Researcher: A binder for this site has to cover a patch of proline, glycine and tyrosine while accommodating the lysines and arginines around it, so it must balance nonpolar burial against charge. The target is a transcription regulator, a PadR N-terminal domain-containing protein.

The target sequence is: MTDKDLYCGLIRLHILHHAAKESVFGLGLIEELRHHGYEMSPGTLYPMLHGLEKKGYLSSHSERTGRRGRRVYDITEAGRGALINARTKVRELFGELIEGH

The starting minibinder, 91 residues long, is: SREMMKEIMKQLVEAGHIVEYDAEDDGENDSFEELKEDFRDIAENYLDDFFLERGLPKPPIDLSGIANRRLSDDPEVRKEFLKEMSDFINQ

Co-folded model of the target and the binder:
Amino acid sequence: MTDKDLYCGLIRLHILHHAAKESVFGLGLIEELRHHGYEMSPGTLYPMLHGLEKKGYLSSHSERTGRRGRRVYDITEAGRGALINARTKVRELFGELIEGH
Amino acid sequence: SREMMKEIMKQLVEAGHIVEYDAEDDGENDSFEELKEDFRDIAENYLDDFFLERGLPKPPIDLSGIANRRLSDDPEVRKEFLKEMSDFINQ
């Protein structure tokens, strides 16, 4: 997508938002983001998850499904704080872009 | 199975190529060894999901052989590495 750079911040906020509600995994997030109008390849999303974990906004663990595990992510306290701060920025931007302030 | 592996490798190489253009989030001091570890970790995460979601046994996959050379932290060398991986998949 030619607009990936423009939307990267919004996509990261979507990831944190969903991770705050329940554990998430890469392929599940790809499908969830599709419902919000974001076409994400695994090659874009999985590095994004890796980066969010390196920055301390997500943590991961193995969750078993039958005899196999899969990496799932949960939001951290740092991630929750970042999400709260971002809500203020999103509200301000919404006012400017949509309401003309 | 081999065609599935080829498609997976293609997607992983394209991902590395795209990630390289999103370098503003790479503010950390990453060496080539760290880049190889990141790539391996990202690939393993995706491959675990890929085969689990499809109910398929995960075959043994060795990703280290694709990136088995010494490189500097030069961004141009990193870009060439990702291009070599893409070319490998297209063989």

Modeller: All the structures and outcomes here are computed predictions, with no binding measurements behind them. Each trial alters the binder and is compared with the best design so far.

Researcher: What does Asp30Leu do, in the loop between the binder's first two helices?

Modeller: Predicted binding is greatly improved, and Leu30 is carried forward. The aspartate has no stable partner and the leucine only grazes target Lys54, so direct contact explains little. Elsewhere, binder Gln11 gains contact with target Pro42 and a hydrogen bond to the Gly43 backbone, and binder Glu14 bonds to target Ser41. Binder Asp25 and Glu53 lose target Lys55 and Phe25, respectively. The loop change may help helix 1 settle against the target.

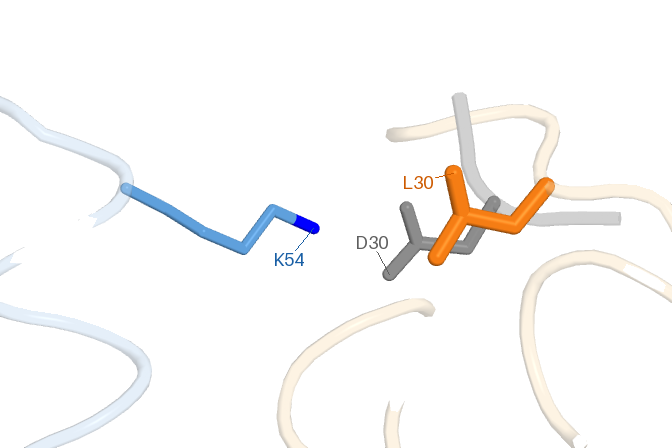
Asp30Leu is shown beside target Lys54, with the old side chain gray, the new one orange and the target blue. In every panel, a dashed line is a polar contact in that particular model; the description keeps to bonds found in a majority of the models.

Researcher: How about Glu14Ser in helix 1 with Ile42Asn in helix 2?

Modeller: The pair is predicted to weaken binding sharply. Glu14 forms a salt bridge with target Lys4 and hydrogen bonds with Ser41 and Thr44, whereas serine just brushes Gly43. Asn42 still meets target Tyr46, Pro47 and His50, but puts a polar amide where isoleucine offers hydrocarbon. The binder also shifts, losing salt bridges to target Lys55 and Arg71. Either substitution could be responsible.

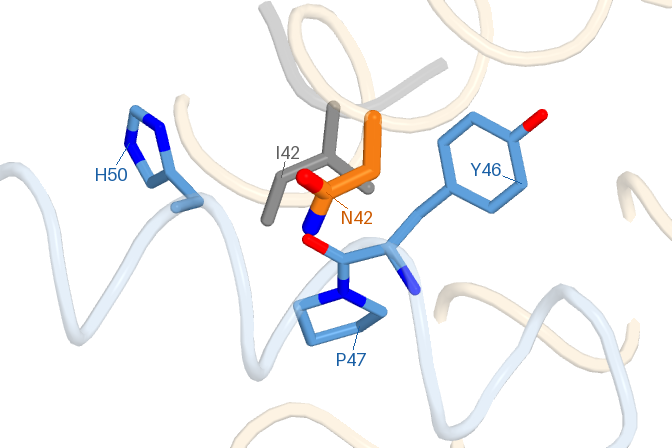
Ile42Asn is shown with target Tyr46, Pro47 and His50.

Researcher: And Tyr46Arg, in the binder's helix 2?

Modeller: The predicted effect is strongly negative. The binder's tyrosine rests against target Pro42 and the target's own Tyr46. With arginine, the binder cannot be placed reliably, so its new contacts are unknown. A flexible, charged chain is probably a poor replacement for a ring lying against other rings.

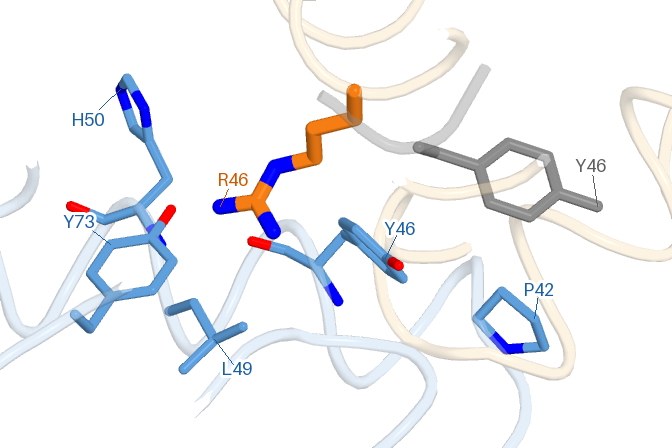
Tyr46Arg is overlaid on the earlier pose, with target Pro42, Tyr46, Leu49, His50 and Tyr73.

Researcher: What happens with Leu52Arg, further along that helix?

Modeller: It is expected to hurt considerably. Leucine lies against target Arg68 and Arg70, and the variant has no dependable bound arrangement. Repulsion from those two arginines is a plausible cause.

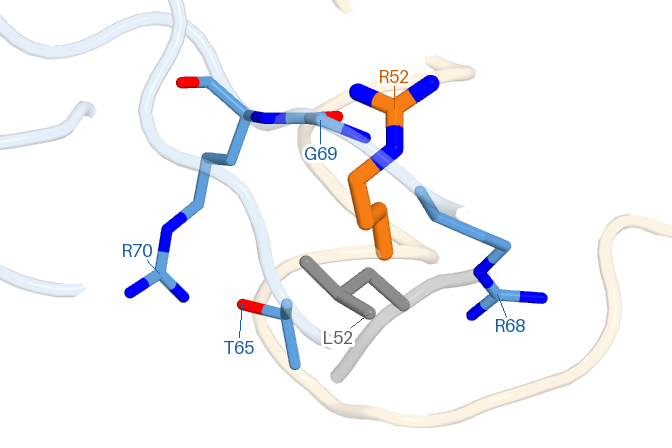
Leu52Arg is overlaid on the earlier pose, with target Thr65, Arg68, Gly69 and Arg70.

Researcher: What about Gln11Val in helix 1 together with Asp38Ser in helix 2?

Modeller: Predicted binding is much reduced. Valine gives up glutamine's hold on target Pro42 and the Gly43 backbone. Serine keeps a hydrogen bond to target His50 and meets Tyr46 and Pro47, but lacks aspartate's salt bridge to Lys54. The binder moves, bringing its loop against target Arg12, Pro47 and Met48 while its Glu14 loses hydrogen bonds. The two substitutions' effects cannot be separated.

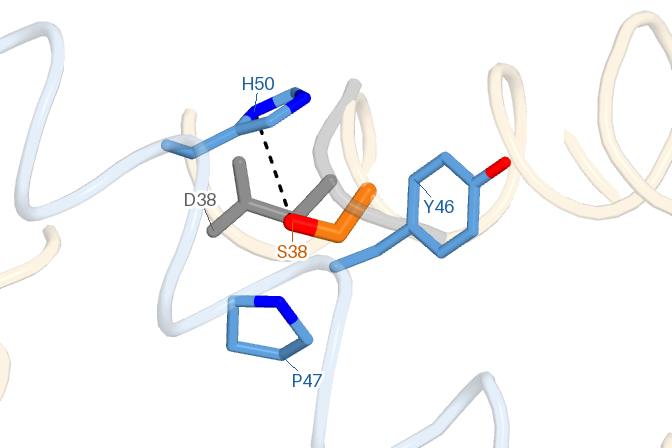
Asp38Ser is shown with target Tyr46, Pro47 and His50, with the old binder overlaid on the new pose.

Researcher: How does Phe51Tyr fare, in helix 2?

Modeller: It is predicted to weaken binding greatly. Both rings make only glancing contact with target Arg68. The binder shifts and its Asp26 loses a salt bridge to target Lys55, but the local contacts do not explain why one added hydroxyl costs so much.

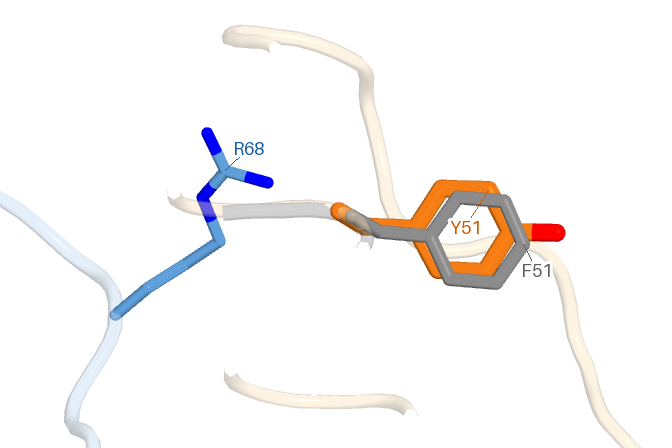
Phe51Tyr is shown beside target Arg68.

Researcher: And Asp38Leu with Leu52Trp, both in helix 2?

Modeller: Predicted binding is essentially unchanged, so neither is kept. Leu38 stays against target His50 but loses the hydrogen bond to it and the salt bridge to Lys54. Trp52 adds target Thr65 and Gly69 to the contacts with Arg68 and Arg70. Binder Asp49 gains a salt bridge to target Arg70, while binder Asp26 and Asp41 let go of target Lys55 and His50. Gains and losses may cancel.

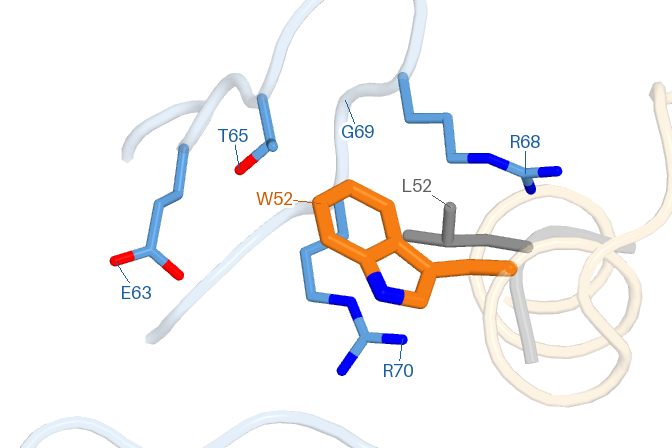
Leu52Trp is shown with target Glu63, Thr65, Arg68, Gly69 and Arg70.

Researcher: What comes of Tyr46Gly and Asp48Lys, on the same helix?

Modeller: Together they are expected to hurt badly. Beforehand, binder Tyr46 sits against target Pro42 and Tyr46, while binder Asp48 hardly reaches target Gly69. Afterwards, the binder's placement is uncertain. Glycine removes the ring and tends to destabilize helices, although the charge reversal may also contribute.

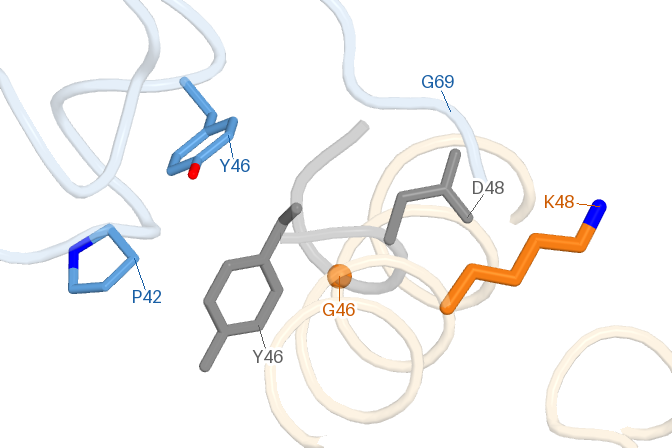
Tyr46Gly and Asp48Lys are overlaid on the earlier pose, with target Pro42, Tyr46 and Gly69.

Researcher: What does Ala15Thr do, in helix 1?

Modeller: It has a large negative predicted effect. Alanine fits closely against target Gly43 and Pro47, whereas threonine only skims them. Binder Glu14 loses a hydrogen bond to target Thr44, though binder Glu53 regains target Phe25. A polar side chain that branches next to the backbone may fit poorly where the helices approach so closely.

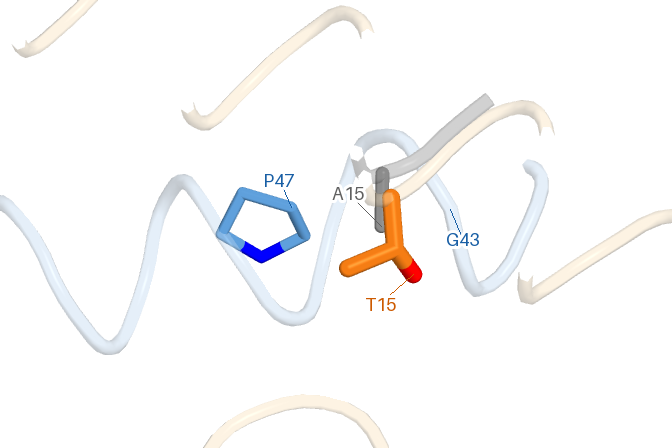
Ala15Thr is shown with target Gly43 and Pro47.

Researcher: How about Asp22Leu and Asp25Leu, later in helix 1?

Modeller: The pair is predicted to strengthen binding, and both join Leu30 in the best design so far. Neither aspartate has a lasting target contact. Leu22 now lies against target Pro47 and Met48, and Leu25 against target Cys8. Nearby, binder Tyr21 gains a hydrogen bond to target Asp5, and binder Asp26 a salt bridge to target Arg12. Covering nonpolar surface in place of idle charges probably helps, though neither leucine can be credited alone.

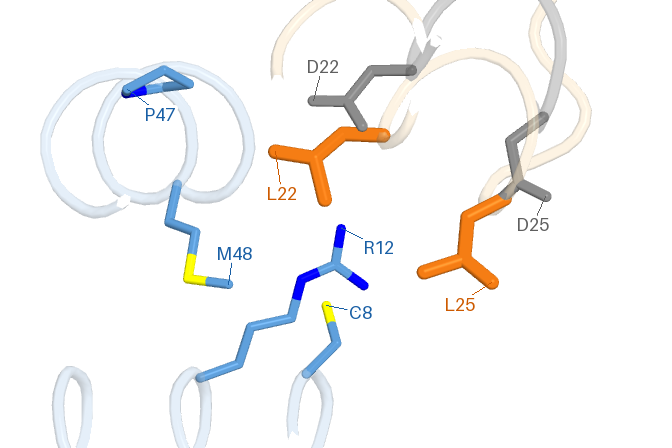
Asp22Leu and Asp25Leu are shown with target Cys8, Arg12, Pro47 and Met48.

Researcher: On that design, what does Glu14Phe do in helix 1?

Modeller: Predicted binding stays about level, and glutamate is retained. The salt bridge to target Lys4 and the hydrogen bonds to Ser41 and Thr44 disappear, but the ring leans on Lys4 and Gly43. Nonpolar contact seems able to compensate, which the short serine in the earlier pair may have been unable to do.

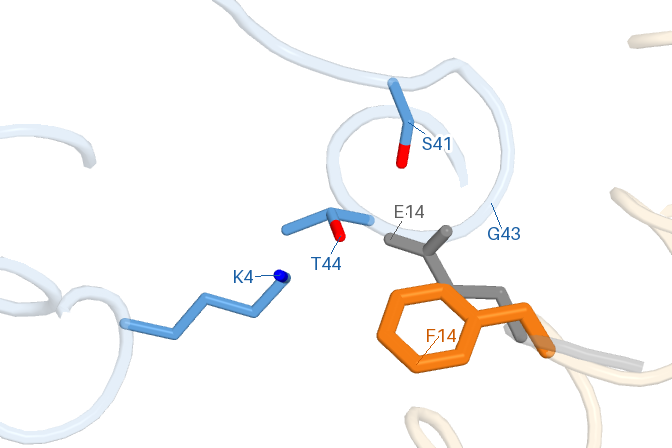
Glu14Phe is shown with target Lys4, Ser41, Gly43 and Thr44.

Researcher: And Ala15Asp in helix 1 with Asp41Asn in helix 2?

Modeller: Predicted binding is sharply reduced. Asp15 trades alanine's contact with target Gly43 for a salt bridge to Lys4 and a hydrogen bond to Thr44. However, the binder shifts, and its Gln11 and Glu14 lose hydrogen bonds to target Gly43 and Ser41. Asn41 scarcely meets target His50, losing aspartate's hydrogen bond there and its salt bridge to Arg71. The new polar bonds apparently cannot repay the combined losses.

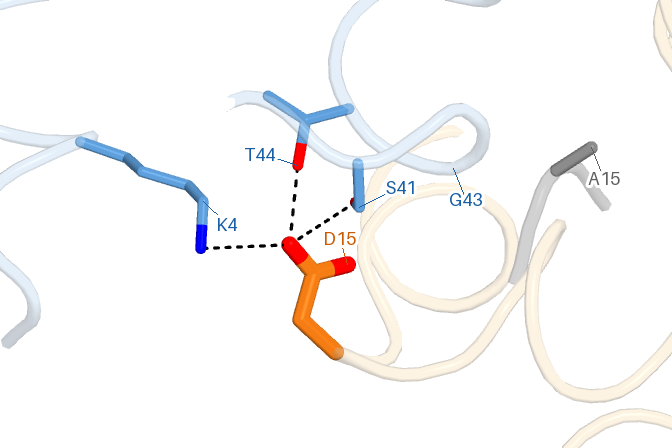
Ala15Asp is shown with target Lys4, Ser41, Gly43 and Thr44, with the old binder overlaid on the new pose.

Researcher: What about Ile42Phe, in helix 2?

Modeller: The predicted effect is roughly neutral, so isoleucine stays. Both side chains cover target Tyr46, Pro47 and His50, suggesting room for a larger nonpolar group. Binder Glu28 switches its salt bridge from target Lys54 to Lys55, and binder Asp41 comes near the like charge of target Glu53.

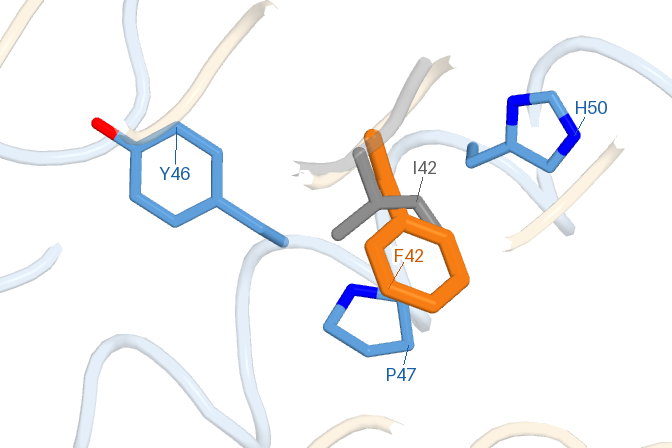
Ile42Phe is shown with target Tyr46, Pro47 and His50.

Researcher: What if Ile42Tyr and Tyr46Ile exchange those two side chains in helix 2?

Modeller: The exchange is predicted to weaken binding substantially. Both positions keep their target neighbours: Tyr46, Pro47 and His50 for the first, Pro42 and Tyr46 for the second. Yet binder Asp41 loses its bonds to target His50 and Arg71, and binder Glu28 its salt bridge to target Lys54. Touching the same residues with different shapes may disturb the surrounding polar contacts, and either substitution could be the cause.

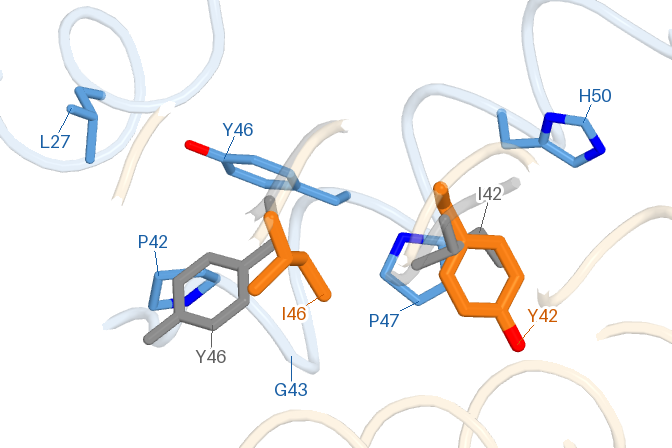
Ile42Tyr and Tyr46Ile are shown with target Leu27, Pro42, Gly43, Tyr46, Pro47 and His50.

Researcher: How do Ala15Met and Tyr21Leu fare, in helix 1?

Modeller: Predicted binding is about the same, and neither is adopted. Met15 extends beyond target Gly43 to Tyr46 and Pro47, and binder Val19 also reaches that proline. Leu21 still touches target Asp5 but lacks tyrosine's hydrogen bond. At least in this pairing, position 15 accepts a larger residue, so size alone is unlikely to explain the threonine result.

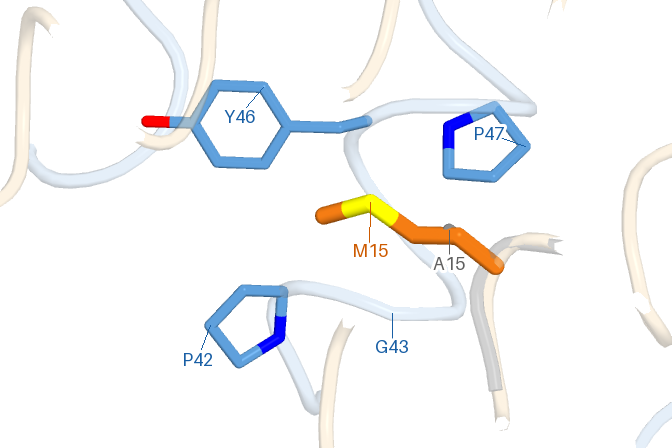
Ala15Met is shown with target Pro42, Gly43, Tyr46 and Pro47.

Researcher: And Asp41Glu, in helix 2?

Modeller: It is expected to make little difference, and aspartate remains. Glutamate stays against target His50 without the hydrogen bond or the salt bridge to Arg71. Those bonds therefore look dispensable here, which cautions against blaming earlier results on their loss alone.

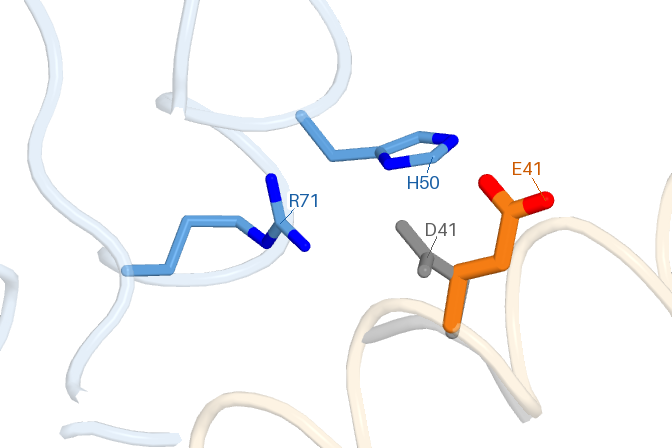
Asp41Glu is shown with target His50 and Arg71.

Researcher: What does Leu52Thr do, near the end of helix 2?

Modeller: Predicted binding is nearly unchanged, and leucine is kept. Leucine contacts target Thr65, Arg68 and Arg70, while threonine only brushes the arginines. With tryptophan also tolerated in a pair, arginine's predicted penalty at this position seems more about charge than size.

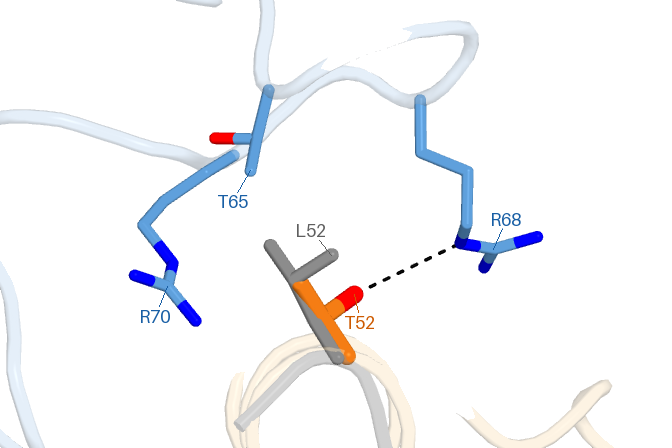
Leu52Thr is shown with target Thr65, Arg68 and Arg70.

Researcher: What about Ala15Arg, in helix 1?

Modeller: It is expected to hurt greatly. Arginine loses alanine's contact with target Gly43 and finds no consistent partner. The binder shifts, so its Tyr21 reaches target Pro47, but its Gln11 and Glu14 lose hydrogen bonds to target Gly43 and Ser41. Taken with threonine, aspartate and methionine, this suggests that the spot suits nonpolar side chains.

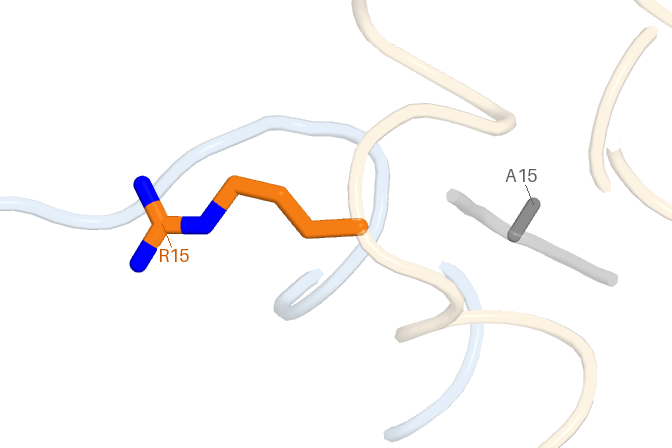
Ala15Arg is shown with the old binder overlaid on the new pose and no target residue near enough to draw.

Researcher: Which design is best overall?

Modeller: It is the one carrying Asp22Leu, Asp25Leu and Asp30Leu. Its predicted binding is greatly improved over the start, and its interface is modelled with confidence.

Its sequence is: SREMMKEIMKQLVEAGHIVEYLAELDGENLSFEELKEDFRDIAENYLDDFFLERGLPKPPIDLSGIANRRLSDDPEVRKEFLKEMSDFINQ

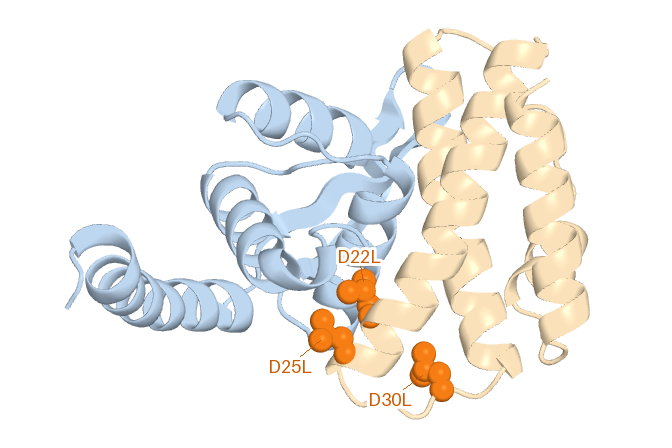
The whole final complex is shown with the target pale blue, the binder pale orange and the side chains of Asp22Leu, Asp25Leu and Asp30Leu as orange spheres.

Researcher: What does this target want from a binder?

Modeller: The predictions favor two helices covering the target's surface from Pro42 to His50. On binder helix 1, they favor a nonpolar residue at 15, where alanine suffices, and leucines at 22 and 25 facing target Pro47, Met48 and Cys8. Binder Gln11 supplies a hydrogen bond to the target's backbone, and position 14 accepts glutamate or phenylalanine, both long enough to reach target Lys4. In the binder's loop, leucine is strongly preferred to aspartate at 30, apparently for indirect reasons.

On binder helix 2, they favor isoleucine or phenylalanine at 42 and tyrosine at 46, since every variant lacking that tyrosine has much weaker predicted binding. Around this core, acidic binder residues at 26, 28, 38, 41 and 53 pair with the target's lysines and arginines, though not every salt bridge appears essential. The changes they disfavor in the binder are polar or charged side chains at 15, loss of the ring at 46, tyrosine in place of Phe51, and a positive charge at 52 beside the target's arginines.